The starting design was a 70-residue minibinder with two helices joined by a loop, and it could not be placed reliably on its target, a pectinesterase inhibitor domain-containing protein from Brachypodium distachyon. All structures and binding effects described here were computed, not measured.

Target sequence: MAAMISIGIIFFFFLRPTAASARGGSVPPVIVSTCAAVSKASLSTRYDDCIHMLSSSPSTASAADARGLAIAAANLTAVRVASTLAVLDNLMVALQYCVADYEEMQGSAAGAVDDLLHGADARNLDLLSKLRTSSFQPAFCDLAFMESNTDKDPMEAENLENEKLSWLAYSIAEVLRT

Starting binder sequence: MAKLKKLTKKELEELRKTIIAQFKELREELKNPDDLSEEDIIERIEEYREAKKLKRQYRELKKAQEEEEE

Each trial made one substitution in the parent sequence, the best design up to that point.

## Trial 1: E66K

E66K reversed a charge near the end of binder helix 2, where no contacts could yet be assigned. Relative to the starting design, it strengthened the predicted association and was carried forward. The binder now adopted a defined pose, with K66 grazing target D151. A positive charge may suit this acidic neighbour better, although so marginal a contact explains little.

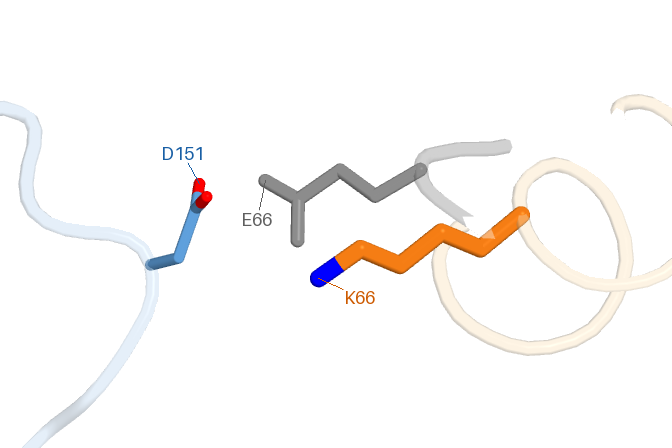
E66K beside target D151, with the old side chain in gray, the new one in orange and target residues in blue. Here and below, any dashes link polar atoms that lie close in one sampled model; the text counts only contacts that most of the models share.

## Trial 2: Y48I

Y48I replaced a helix 2 tyrosine that lay against target F136, A139 and W167 and hydrogen-bonded to E163 and W167. The predicted outcome was a loss of binding, and the substitution was dropped. I48 kept only F136 and A139, and the binder shifted, bringing its E38 near the like-charged target E174. Isoleucine was probably too short to span the ring's site.

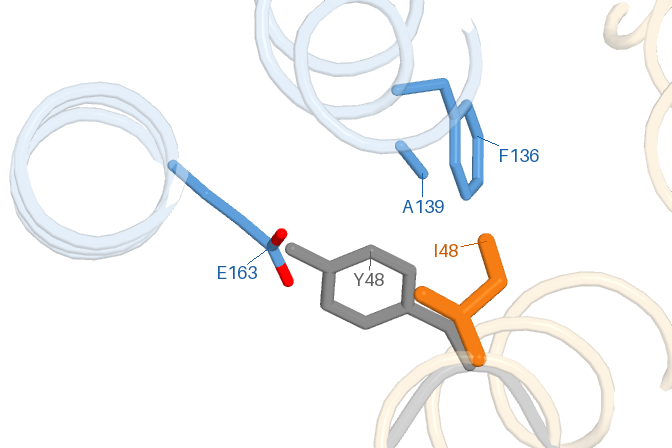
Y48I with target F136, A139 and E163, the old binder superimposed on the new pose.

## Trial 3: F23I

In helix 1, F23I removed a ring that rested on target A139 and L143. The computed change in binding was a large decrease, so F23 stayed. The variant had no dependable placement from which to read contacts. A side chain that branches close to the backbone may fit this hydrophobic patch poorly.

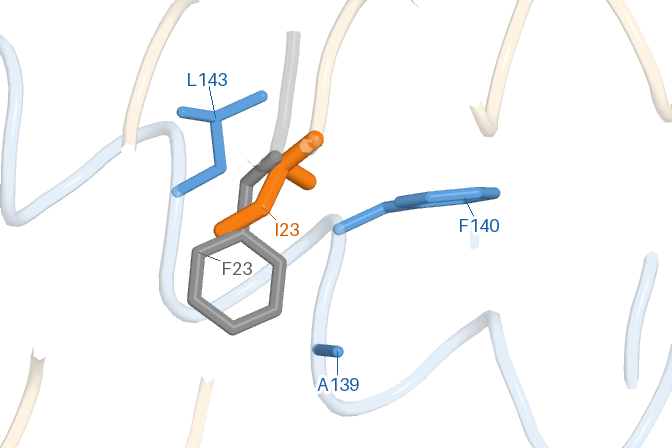
F23I with target A139, F140 and L143.

## Trial 4: Y48L

Y48L put leucine in place of the tyrosine contacting target F136, A139, E163 and W167. There was reason to expect weaker binding, and the parent sequence was retained. L48 touched F136 and A139 but lost W167 and both hydrogen bonds. The parallel with isoleucine suggested that hydrophobicity alone was insufficient here.

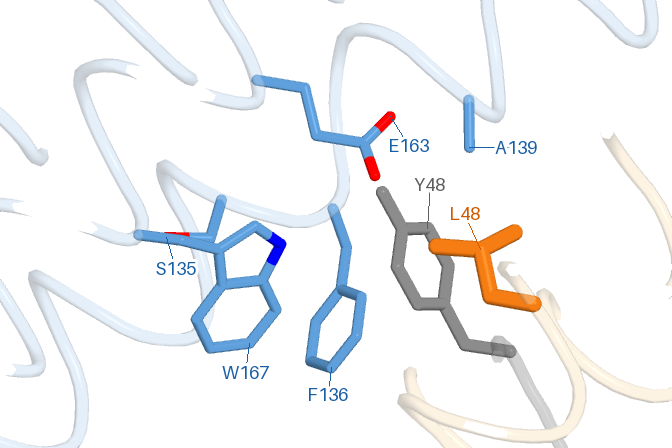
Y48L with target S135, F136, A139, E163 and W167.

## Trial 5: R59E

R59E reversed the charge of a helix 2 arginine that formed a salt bridge with target E156. The modelled interaction was essentially unaffected, and R59 was kept. E59 found no lasting partner, and the bridge from binder K55 to target D142 also disappeared. A new bridge between binder E38 and target R177 may have offset these losses.

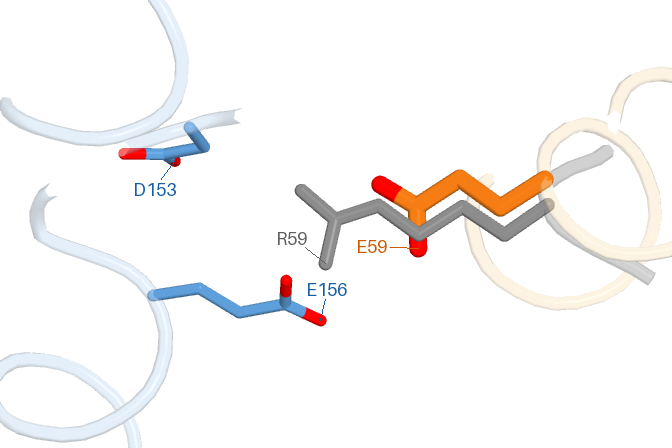
R59E with target D153 and E156.

## Trial 6: I45K

I45K introduced a charge at a helix 2 position that leaned on target W167. Predicted binding deteriorated, and the substitution was set aside. K45 contacted target F136 and W167 and formed a salt bridge with E163, while binder Y48 lost its hydrogen bond to W167. The cost of holding a charge among aromatic residues may have exceeded the value of the bridge.

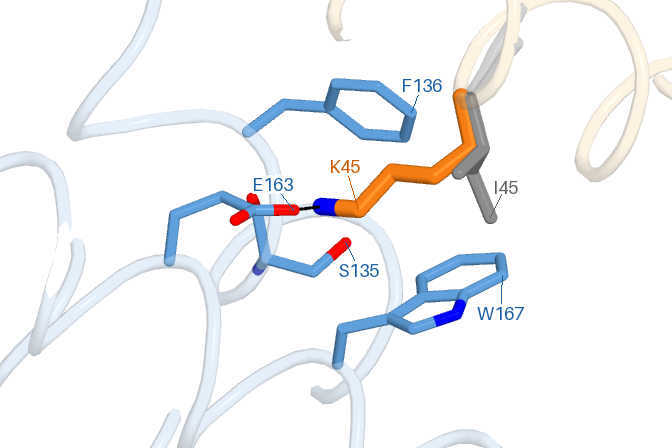
I45K with target S135, F136, E163 and W167, the old binder superimposed on the new pose.

## Trial 7: F23L

F23L exchanged the helix 1 ring on target A139 and L143 for a smaller aliphatic group. Relative to the parent sequence, it weakened the predicted association and was not adopted. L23 reached only L143. New contacts from binder I45 to target F136 and from binder K52 to target E163 apparently did not compensate for the reduced coverage.

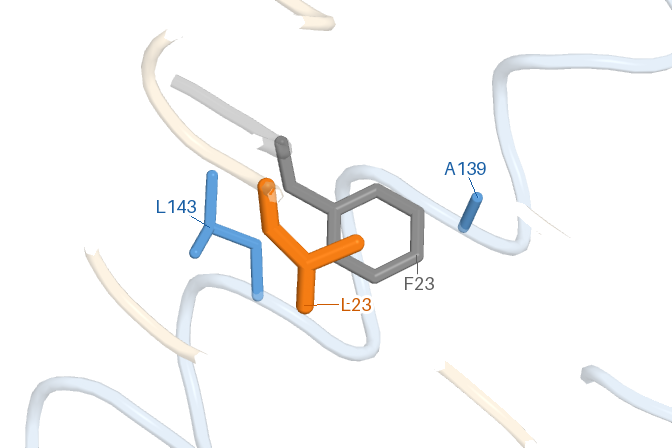
F23L with target A139 and L143.

## Trial 8: I19V

I19V shortened a helix 1 side chain that touched target M146. The computed outcome was no real change in binding, and I19 remained. Valine still met M146, although binder Y48 lost contact with target A139. The extra carbon of isoleucine therefore seemed to contribute little.

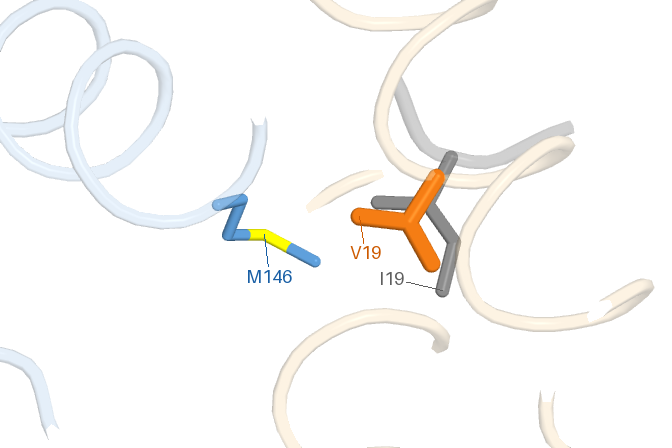
I19V with target M146.

## Trial 9: Y58V

Y58V replaced the helix 2 tyrosine that also lay against target M146. The predicted change in binding was a large decrease, and Y58 was retained. The variant could not be positioned with confidence. Aromatic rings pair favorably with methionine, and valine may have lacked the reach to preserve that contact; it is also a relatively poor helix former.

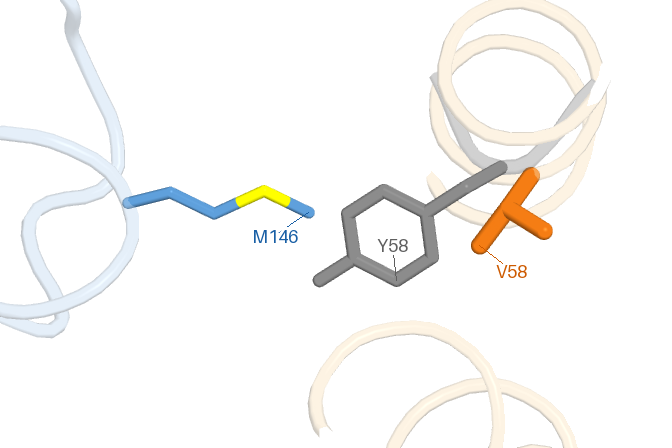
Y58V with target M146, the variant superimposed on the earlier design's pose.

## Trial 10: F23W

F23W enlarged the helix 1 ring that sat on target A139 and L143. The calculations gave reason to expect weaker binding, so the parent sequence stood. No reliable pose emerged. Aromatic character alone appeared insufficient, perhaps because the indole was too bulky for the site.

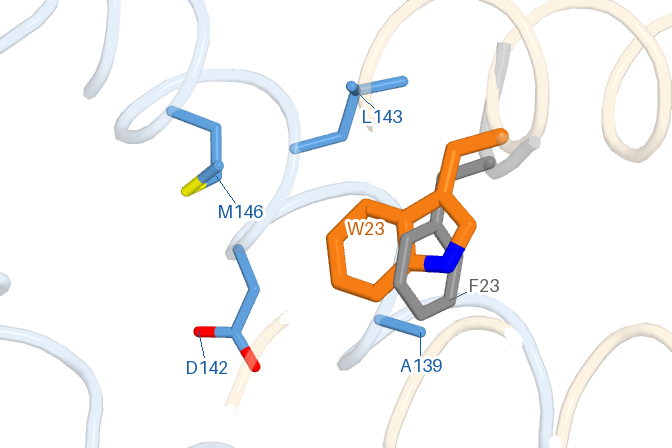
F23W with target A139, D142, L143 and M146.

## Trial 11: L36K

L36K placed a lysine in the binder loop, where leucine had made no persistent target contact. The modelled interaction benefited greatly, and K36 joined K66 in the parent sequence. K36 itself only brushed target L125. Nearby, however, binder D35 and E38 gained salt bridges with target R132 and R177, respectively, and binder L30 met target F140. The effect was probably indirect, with lysine favoring a loop arrangement that positioned its neighbours better.

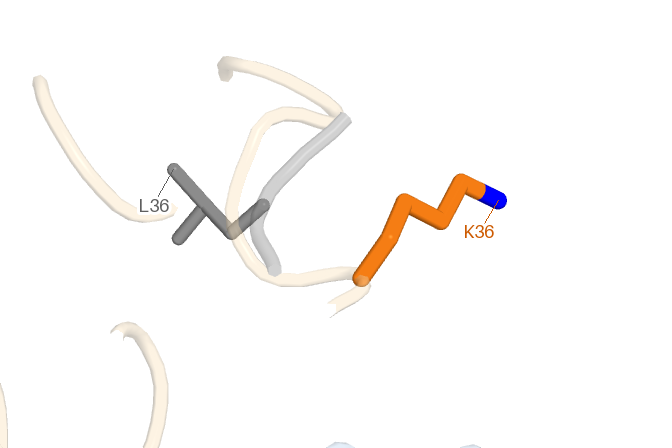
L36K, with the old binder superimposed on the new pose and no target residue near enough to draw.

## Trial 12: I41Y

Early in helix 2, I41Y replaced an isoleucine nestled among target L125, L128, S129 and R132. The predicted outcome was a loss of binding, and I41 was kept. Y41 reached target Y170 but gave up L125 and S129, and binder I45 separated from target F136. The compact isoleucine probably matched this surface more closely than the long, rigid ring.

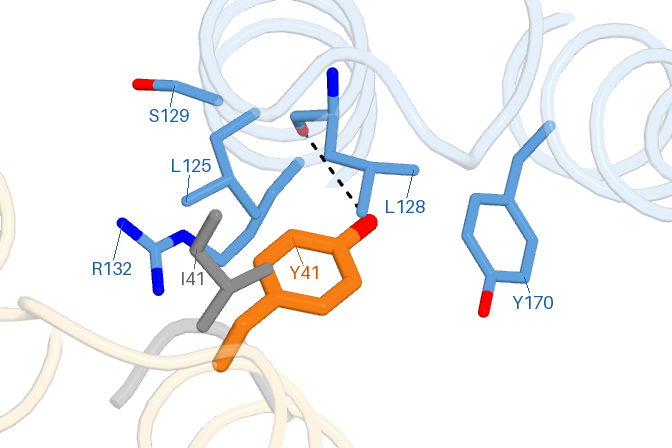
I41Y with target L125, L128, S129, R132 and Y170.

## Trial 13: F23M

F23M substituted a flexible chain for the helix 1 ring, which now contacted target F140 as well as A139 and L143. Computed binding showed a large decrease, and the variant was discarded. M23 retained A139 and L143 but lost F140, as did binder L26, and the bridge from binder D35 to target R132 broke. Phenylalanine's shape may thus have helped to seat the surrounding interface.

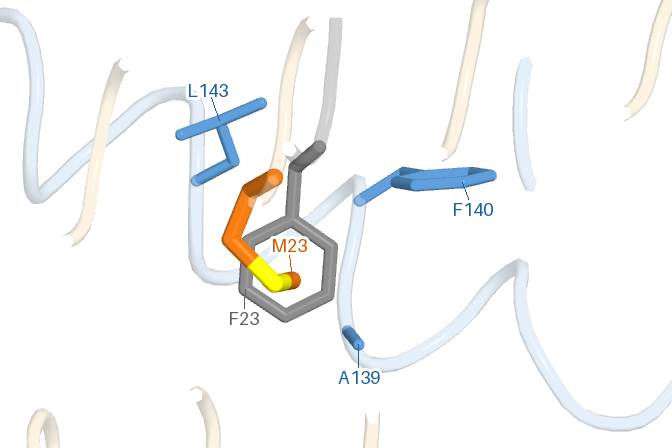
F23M with target A139, F140 and L143.

## Trial 14: R27W

R27W replaced a helix 1 arginine that lay along target F140. Binding was expected to be far weaker, and R27 stayed. With no well-defined pose for the variant, the cause was uncertain. A rigid indole may not have fitted where the slender, flexible arginine did.

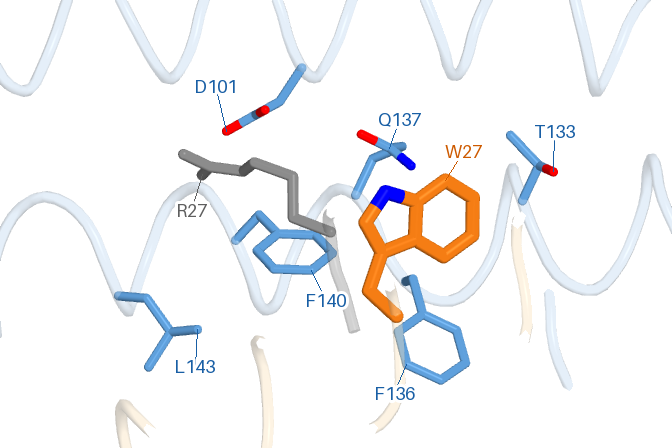
R27W with target D101, T133, F136, Q137, F140 and L143.

## Trial 15: Y48F

Y48F removed the hydroxyl from the helix 2 tyrosine, which at this stage touched target F136 and W167 and hydrogen-bonded to E163. The predicted interaction was largely unaffected, and the parent sequence kept Y48. F48 contacted F136, A139, E163 and W167 without the hydrogen bond. Together with the isoleucine and leucine results, this implied that the ring mattered more than its hydroxyl.

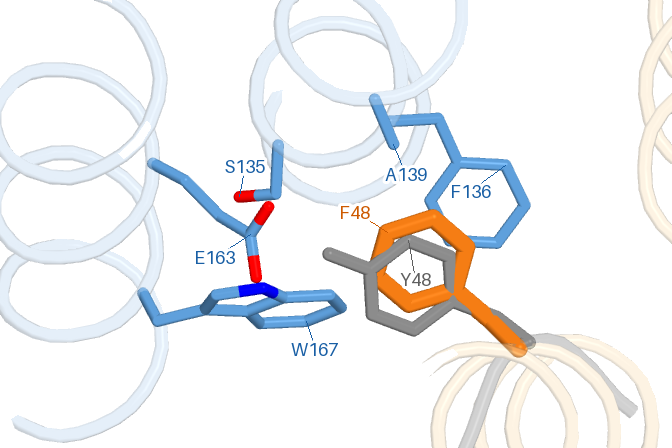
Y48F with target S135, F136, A139, E163 and W167.

## Trial 16: I45L

I45L moved the branch point of a helix 2 side chain that by now contacted target R132, F136, W167 and Y170. Modelled binding deteriorated, and I45 was retained. L45 touched the same residues, so the contacts did not explain the result.

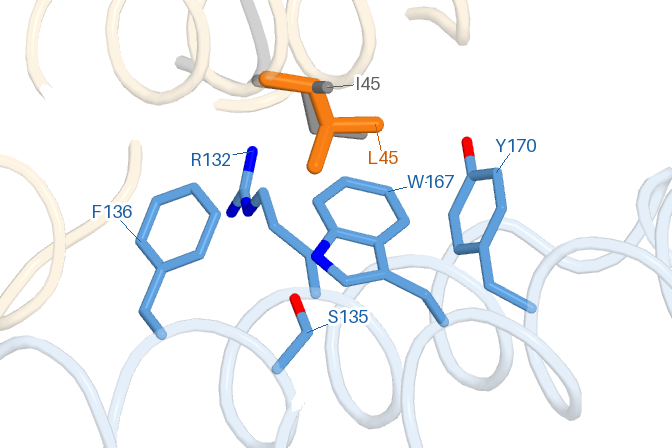
I45L with target R132, S135, F136, W167 and Y170.

## Trial 17: D40G

D40G removed an acidic side chain near the start of helix 2 that only skimmed target R132. Relative to the parent sequence, it strengthened the predicted association and was carried forward. G40 remained marginal to R132, while binder L26 gained contact with target F136 and binder K62 lost a salt bridge to target D151. Glycine may have let the helices settle differently, but the local contacts offered no clear cause.

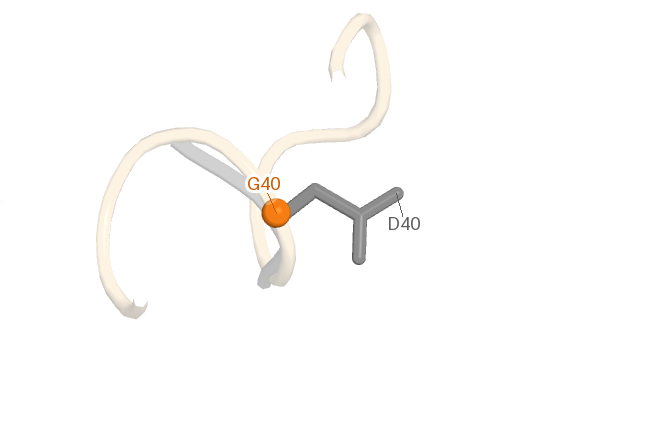
D40G, with no target residue near enough to draw.

## The resulting design and the target's preferences

The best design combined E66K, L36K and D40G. It had a confidently modelled interface and was predicted to bind far better than the starting design.

Final binder sequence: MAKLKKLTKKELEELRKTIIAQFKELREELKNPDDKSEEGIIERIEEYREAKKLKRQYRELKKAQKEEEE

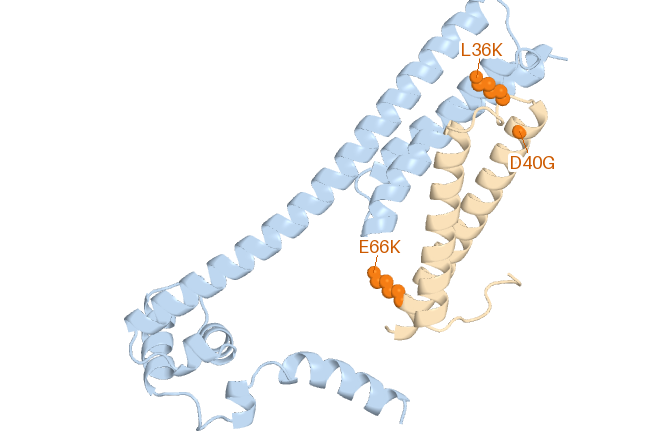
The final complex, with the target in pale blue, the binder in pale orange and side chains that differ from the start as orange spheres.

The predictions favored a hydrophobic binder face closely fitted to the target's helices. On binder helix 1, position 23 preferred phenylalanine against target A139, F140 and L143, over isoleucine, leucine, methionine or tryptophan. Binder L26 and L30 covered target F136 and F140, and position 27 favored arginine over tryptophan. Position 19 accepted isoleucine or valine against target M146. On helix 2, the predictions favored isoleucine at 41 and 45, tyrosine or phenylalanine at 48 against target F136 and W167, and tyrosine over valine at 58 against target M146.

Around this core, binder K24, D35, E38, K52, K55 and R59 paired with target E147, R132, R177, E163, D142 and E156, respectively, although the last bridge appeared dispensable. All predicted gains arose at the margins of the interface, from lysine at binder positions 36 and 66 and glycine at 40. The predictions therefore favored adjusting the periphery while avoiding the loss of core rings, added bulk at 23, 27 or 41, and a lysine among the aromatic residues facing position 45.